# Tuning a minibinder against a lipocalin-like protein

The target is a lipocalin-like domain-containing protein from Flavobacteriaceae, possibly a single domain of it.

Target sequence: MKKVFILCSAMALGLFSSCSDDDSSDSPEDALIGSWQLTAEFENGEAYQLDACDLEETIIFKSGGTYEFIDYDPSQENENECVVDSDGAESGTWSMDSEGKLSITESGDDVETLEYSISGNQLTFISEDEYEGETDVYKTVYVKK

Starting 63-residue minibinder: KEVVFVLSRSVYERLKARVRRLRRNVRFRPVRVDPSNDPVYVAVVAGRRDRRRVKRLIKELRQ

The two are predicted to dock like this:
Amino acid sequence: MKKVFILCSAMALGLFSSCSDDDSSDSPEDALIGSWQLTAEFENGEAYQLDACDLEETIIFKSGGTYEFIDYDPSQENENECVVDSDGAESGTWSMDSEGKLSITESGDDVETLEYSISGNQLTFISEDEYEGETDVYKTVYVKK
Amino acid sequence: KEVVFVLSRSVYERLKARVRRLRRNVRFRPVRVDPSNDPVYVAVVAGRRDRRRVKRLIKELRQ
Repeated sequence: MKKVFILCSAMALGLFSSCSDDDSSDSPEDALIGSWQLTAEFENGEAYQLDACDLEETIIFKSGGTYEFIDYDPSQENENECVVDSDGAESGTWSMDSEGKLSITESGDDVETLEYSISGNQLTFISEDEYEGETDVYKTVYVKK
Repeated sequence: KEVVFVLSRSVYERLKARVRRLRRNVRFRPVRVDPSNDPVYVAVVAGRRDRRRVKRLIKELRQ
């Protein structure tokens, strides 16, 4: 008798009828394609202090399997303006394997596998470096432009 | 692709101490541009991730 609220199990029946309608994102490649702007960067959980030109950094994944990375520095003529850092720029190809693992190949030959995740409009890359029993963890977070 | 960072001596020495595991992809060398002056100090960096990390560390060390 003290459990009369359980007779409101009609609320539980609502859960049976509440089907999740999926968003229209059909493939990991489709979710990755686009332009992404840097919003945060971490080493071992510690955030880097990013300046305004660091935050202009963009990575573009194109449906034809190419990517561009565009970095920025303050203008020497006007430090309130950002200009492309041509030395930091890169381009190349990207692909995913059958398990959804992302790889890039920068023009000039380095293949790199990237651990990534996409949640809403955020793209996160995580990588680990191990040396002499020590591990460093790097994380970069982008938002969709 | 290799990127060259030109550094003050102070930033150069501190960067060397910070990047111990990246030394295979990061080379540190003094470069004498003018024989009558002190050398400039450079870090030559290959590898996409290493270039990015070194740029971030240099900005921190310059502050």

The site lies mostly on strands, where acidic residues mix with nonpolar and aromatic ones such as F69, I104, F125 and Y138. The binder meets it mainly through its second helix, with further contacts from its N-terminus and the loop around R21.

All structures and binding outcomes here are predicted, not measured. Each design mutates the baseline, the best sequence so far, and its mutations carry forward only if it becomes the new baseline.

## Design 1

Carrying R48N+R56H, the binder is predicted to bind worse than the baseline. Both helix positions give up salt bridges: 48 with target E90 and E112, and 56 with target E41, D54 and E57. The replacements make hydrogen bonds, probably a poor substitute amid so much negative charge.

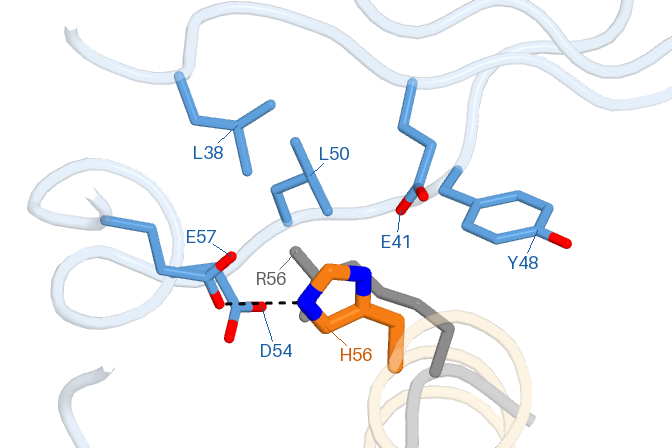
R56H (old side chain gray, new orange) near target E41, L50, D54 and E57 (blue). Each close-up shows one of several predicted models, with close polar atoms joined by dashes; the text counts only contacts that most of the models share.

## Design 2

Relative to the baseline, R20E+P35D+E60A leaves predicted complex formation about the same, and the baseline stays. Binder R20 only grazes target Y131 and E134 here, while E20 has no lasting contact. Positions 35 and 60 lack steady partners before and after.

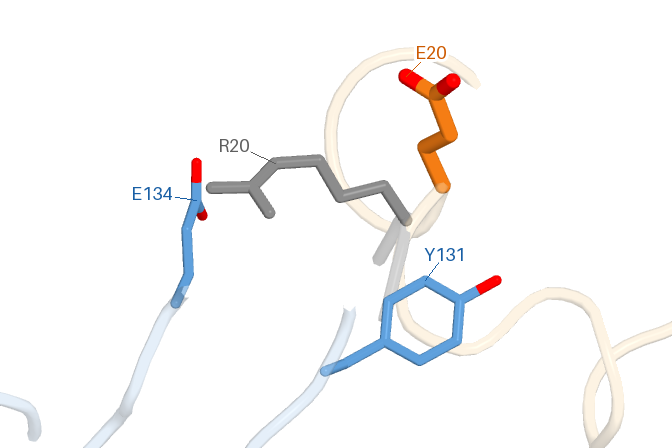
R20E near target Y131 and E134.

## Design 3

For K1S+R51K, the prediction is a loss of affinity. Position 1 loses its hydrogen bonds to the backbone of target D87 and A89, and helix position 51 its salt bridges with target E90 and E106. Either loss could be responsible.

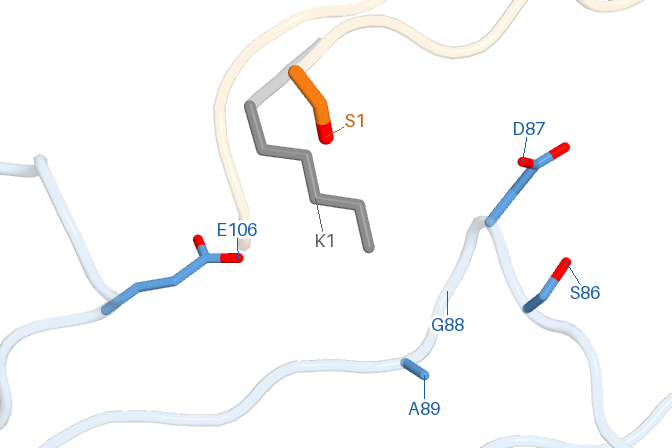
K1S near target D87, A89 and E106.

## Design 4

Consider R48F+R51K+L57I. It helps predicted binding and becomes the baseline. F48 trades arginine's salt bridges for broader packing against target F69, E90, I104 and L114, a largely nonpolar patch that plausibly suits a phenyl ring. K51 keeps both salt bridges this time, and I57 brushes target Y48. No single mutation can be credited.

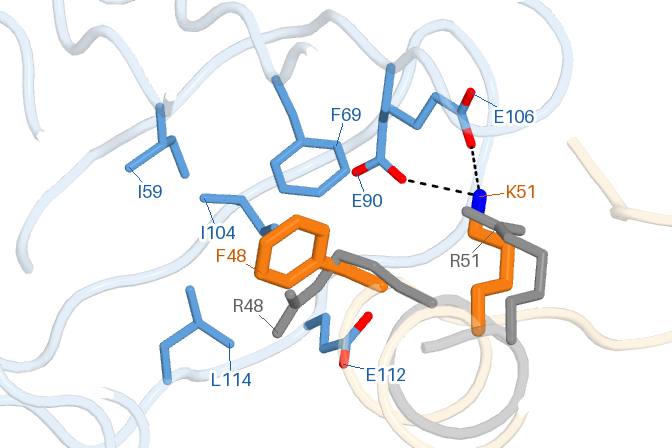
R48F+R51K near target F69, E90, I104, E106 and L114.

## Design 5

The model says L22R+G47A strengthens the interface, making this the baseline. The mutated loop residues do not explain why: position 22 stops packing against target D129, and 47 still only skims target E112. The benefit may be indirect, since binder R49 gains packing with target F125 and hydrogen bonds to its backbone and to S127.

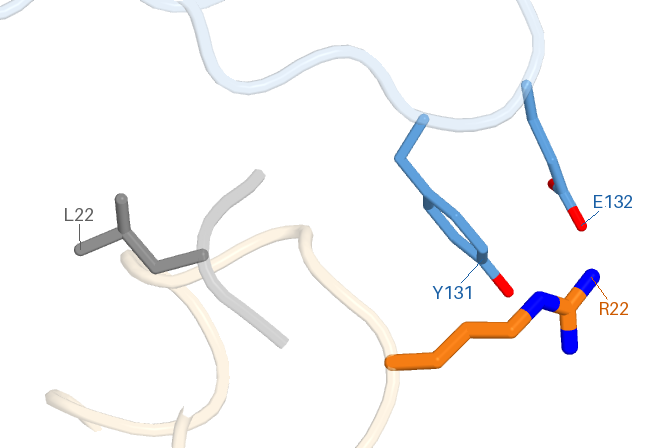
L22R near target Y131 and E132, with the old binder overlaid on the new pose.

## Design 6

With R22L+N37G, the binder is expected to bind worse than the baseline. L22 again rests against target D129, while loop position 37 has no steady partner either way. Binder R49 loses its new contacts with target F125 and S127, which again suggests an indirect effect.

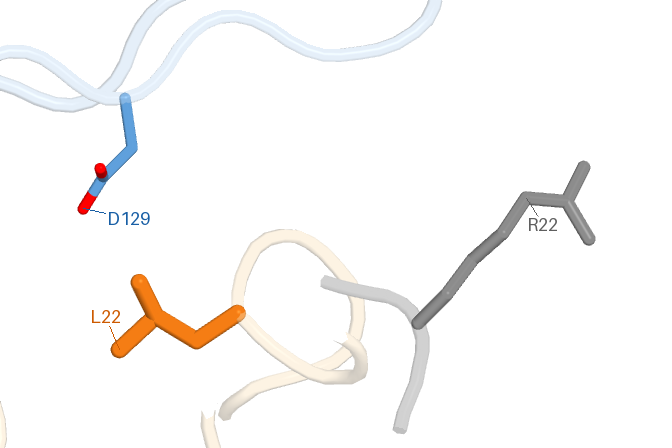
R22L near target D129, with the old binder overlaid on the new pose.

## Design 7

Compared with the baseline, K1R+K55A is predicted to strongly disfavor complex formation. No reliable pose emerges, so only the old contacts offer clues. Alanine cannot replace binder K55's salt bridges with target D71, D73 and D85, and arginine may fit poorly where K1 hydrogen-bonds to the backbone of target S86 and A89.

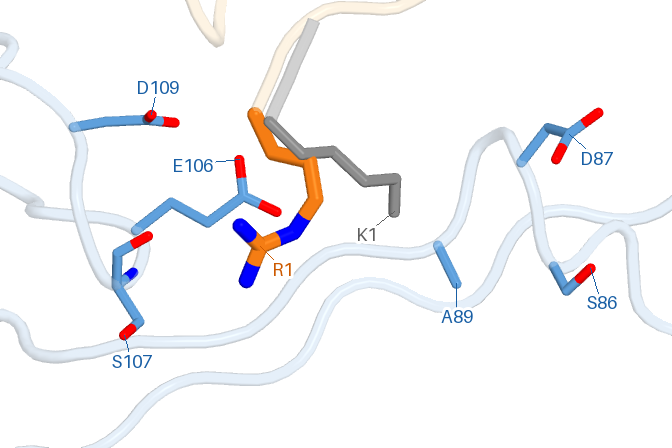
K1R near target S86, D87 and A89, with the variant overlaid on the earlier pose.

## Design 8

The predicted outcome of K1S+R52Q is a large loss of affinity. S1 still bonds to target E106 and D109 but no longer reaches the S86 and A89 backbone. In the helix, Q52 stays against target F69 but forfeits salt bridges with target E57 and D71. Removing two positive charges probably costs dearly on this acidic surface.

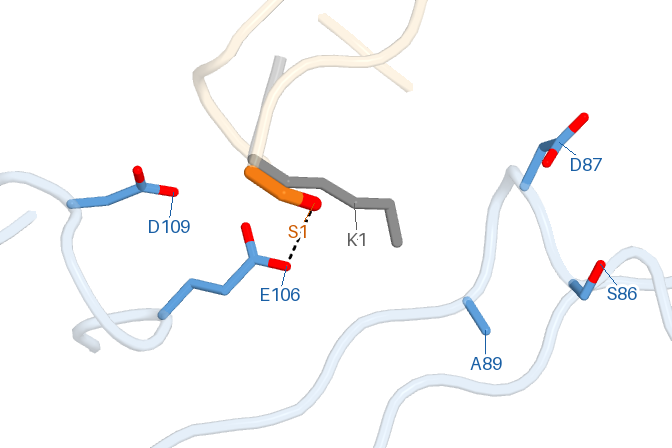
K1S near target S86, A89, E106 and D109.

## Design 9

Take R20H+R49P+K55S. It badly hurts predicted binding, and the binder cannot be placed with confidence. The mutations remove R20's charge, now paired with target E134 and D136, along with K55's charge and R49's hydrogen-bonding side chain. Proline may also distort the helix.

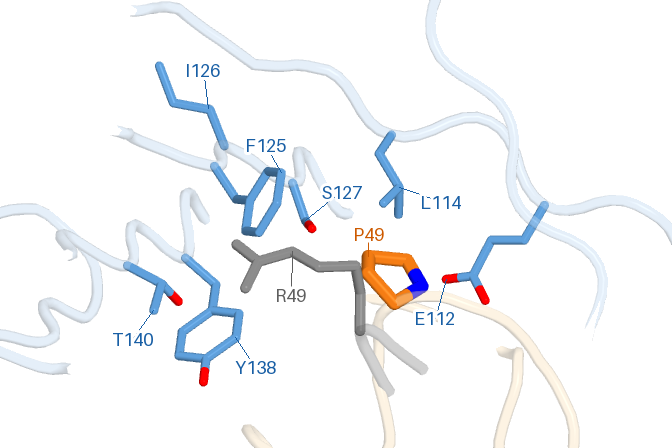
R49P near target F125, S127 and Y138, with the variant overlaid on the earlier pose.

## Design 10

In the model, R20I+R49F+I57L greatly weakens the interface. F49 packs against target L114, F125 and T140 but lacks arginine's hydrogen bonds to S127, T140 and the backbone of F125 and Y138, suggesting that packing alone is insufficient. Position 20 also loses its salt bridges, and 57 its light touch on target Y48.

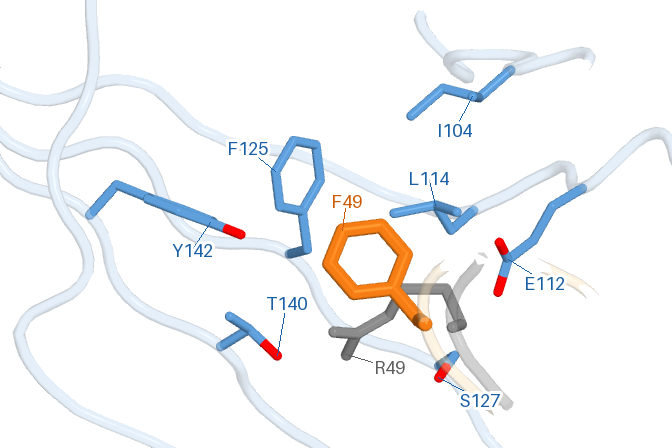
R49F near target L114, F125, S127 and T140.

## Design 11

Carrying K1H+R52M, the binder is predicted to bind far worse than the baseline. H1 bonds to target D87 and E106 but loses the S86 and A89 backbone. M52 merely brushes target E41, giving up arginine's salt bridges and its packing against target F69 and Y138. Lost charge is again a plausible cause.

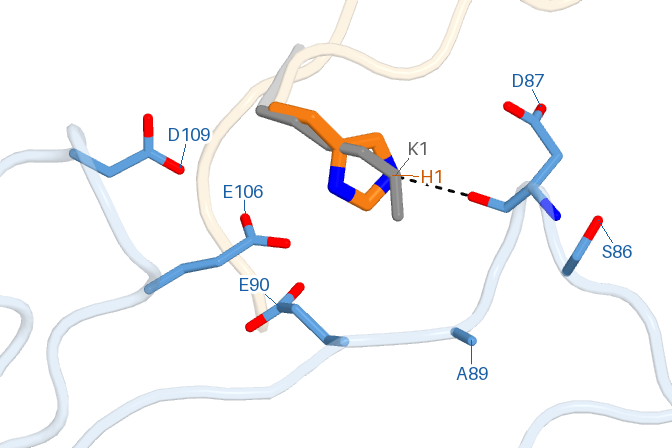
K1H near target S86, D87, A89 and E106.

## Design 12

Relative to the baseline, R20I+R22F is predicted to favor complex formation, and it becomes the new baseline. I20 gives up salt bridges but stays against target Y131, F22 adds packing against target D129, and binder R21 now also lies against target T135. Close packing may matter more than charge on either side of R21.

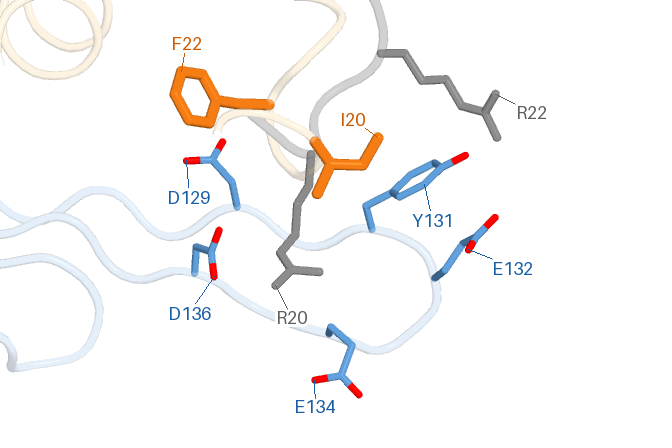
R20I+R22F near target D129, Y131, E134 and D136.

## Design 13

For F22L+A47G+R49L, computed affinity falls. Contacts at positions 22 and 47 hold. L49 keeps the packing with target L114, F125 and Y138 but loses the hydrogen bonds, a likely cause. Binder D50 also comes near target D129, where the like charges may repel.

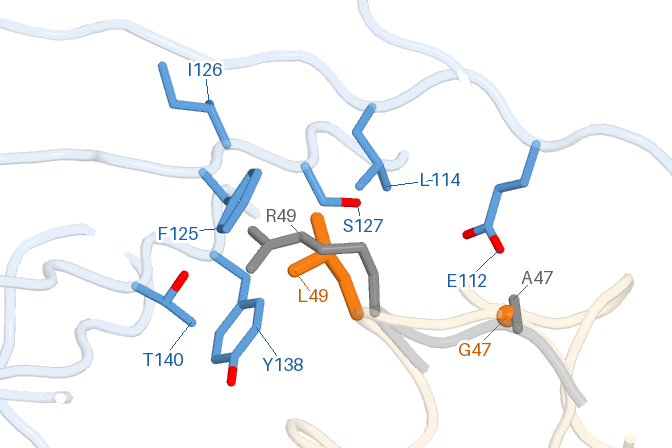
R49L+A47G near target E112, L114, F125 and Y138.

## Design 14

Now consider R49A+R52K. It hurts predicted binding. A49 retains only its backbone hydrogen bond to target E112. K52 keeps target E57 and F69 but exchanges D71 and Y138 for E41, T140 and Y142. Shortening residue 49 looks the costlier change, although the two are not tested apart.

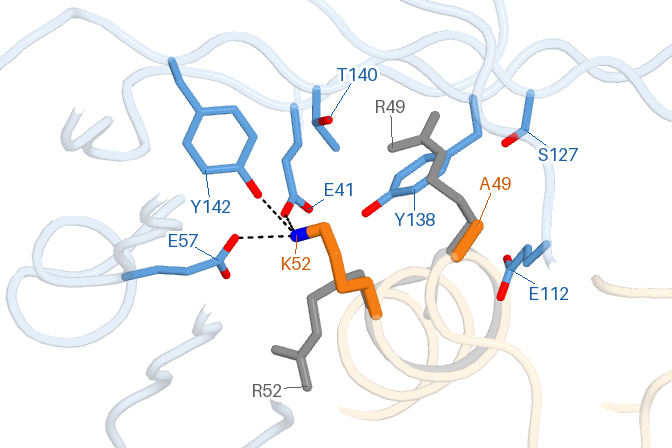
R49A+R52K near target E41, E57, E112 and Y138.

## Design 15

The model says F22A+R49H sharply weakens the interface. H49 packs against target L114, F125, S127 and Y138 without reproducing arginine's hydrogen bonds, perhaps for lack of reach. A22 still meets target D129, but its neighbors I20 and R21 lose some packing.

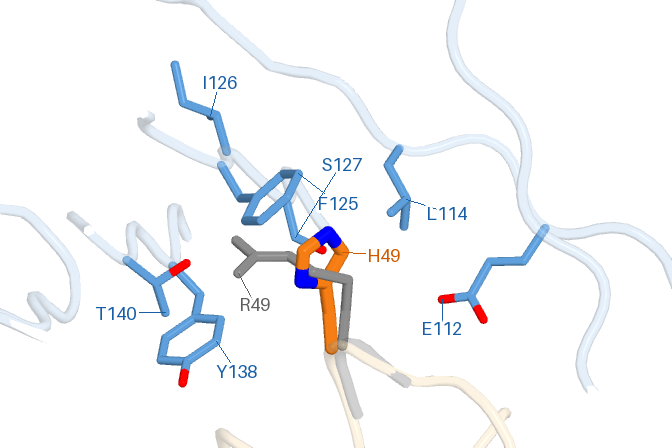
R49H near target L114, F125, S127 and Y138.

## Design 16

With F48Y+R53V+K55R, the binder is expected to bind far worse than the baseline. There is no trustworthy pose, so explanations are tentative. Y48 would bring a hydroxyl toward target I59, F69 and I104, V53 cannot form salt bridges with target E43 and D129, and R55 puts a bulkier group beside target D71 and D73.

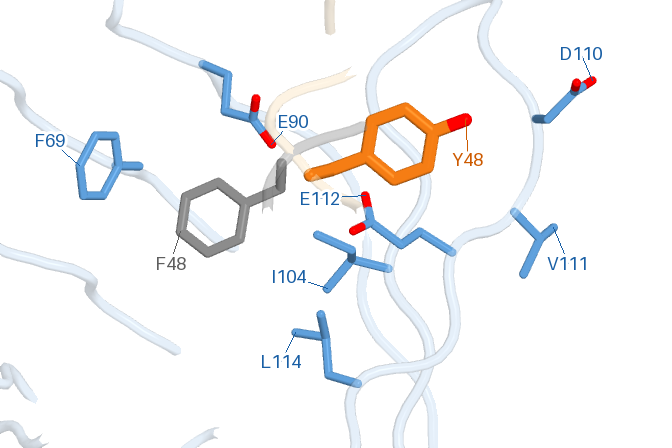
F48Y near target F69, E90 and I104, with the variant overlaid on the earlier pose.

## Design 17

Against the baseline, V3Y+R21H is predicted to strongly disfavor complex formation. H21 hydrogen-bonds to target E134 and D136 but loses the D136 salt bridge and most of arginine's packing. Strand position 3 remains a marginal contact, the pose shifts, and binder K1 lets go of target S86 and D87. Either mutation could drive the shift.

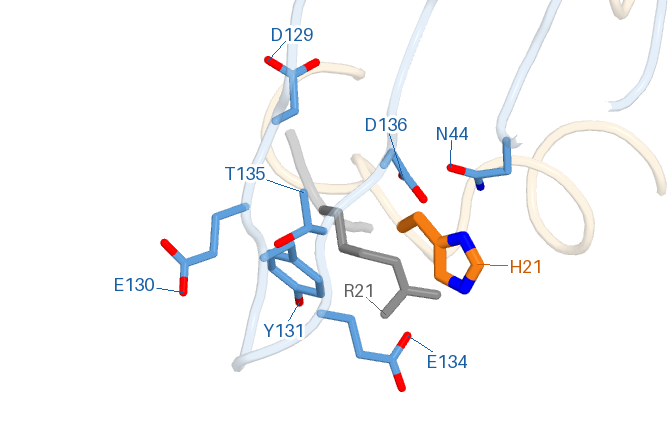
R21H near target D129, Y131, E134 and D136.

## What this target wants

The best binder is design 12, predicted to bind far better than the start. It carries R20I+L22F+G47A+R48F+R51K+L57I.

Final sequence: KEVVFVLSRSVYERLKARVIRFRRNVRFRPVRVDPSNDPVYVAVVAAFRDKRRVKRIIKELRQ

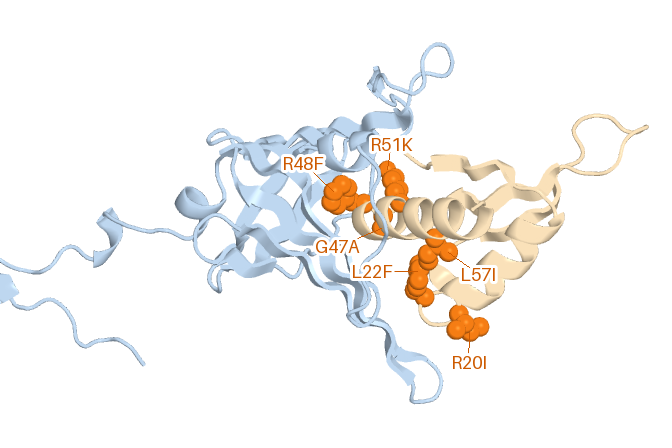
The final complex, with the target pale blue, the binder pale orange and side chains that differ from the start as orange spheres.

Because mutations come in groups, preferences at single positions are inferences. The predictions favor a positively charged helix matched to the target's carboxylates: binder K51 with target E90 and E106, R52 with E57 and D71, R53 with E43 and D129, K55 with D71 and D73, R56 with E41, D54 and E57, and K59 with D51 and D54.

At the start of that helix, they favor phenylalanine at 48 for the nonpolar patch and arginine at 49, which both packs and donates hydrogen bonds. Elsewhere on the binder, they favor lysine at 1 to reach a target loop's backbone, and arginine at 21, flanked by packing residues such as I20 and F22.

They argue against removing the positive charge at binder positions 1, 21, 52, 53, 55 or 56, and against replacing R49 with proline, alanine or a side chain that only packs.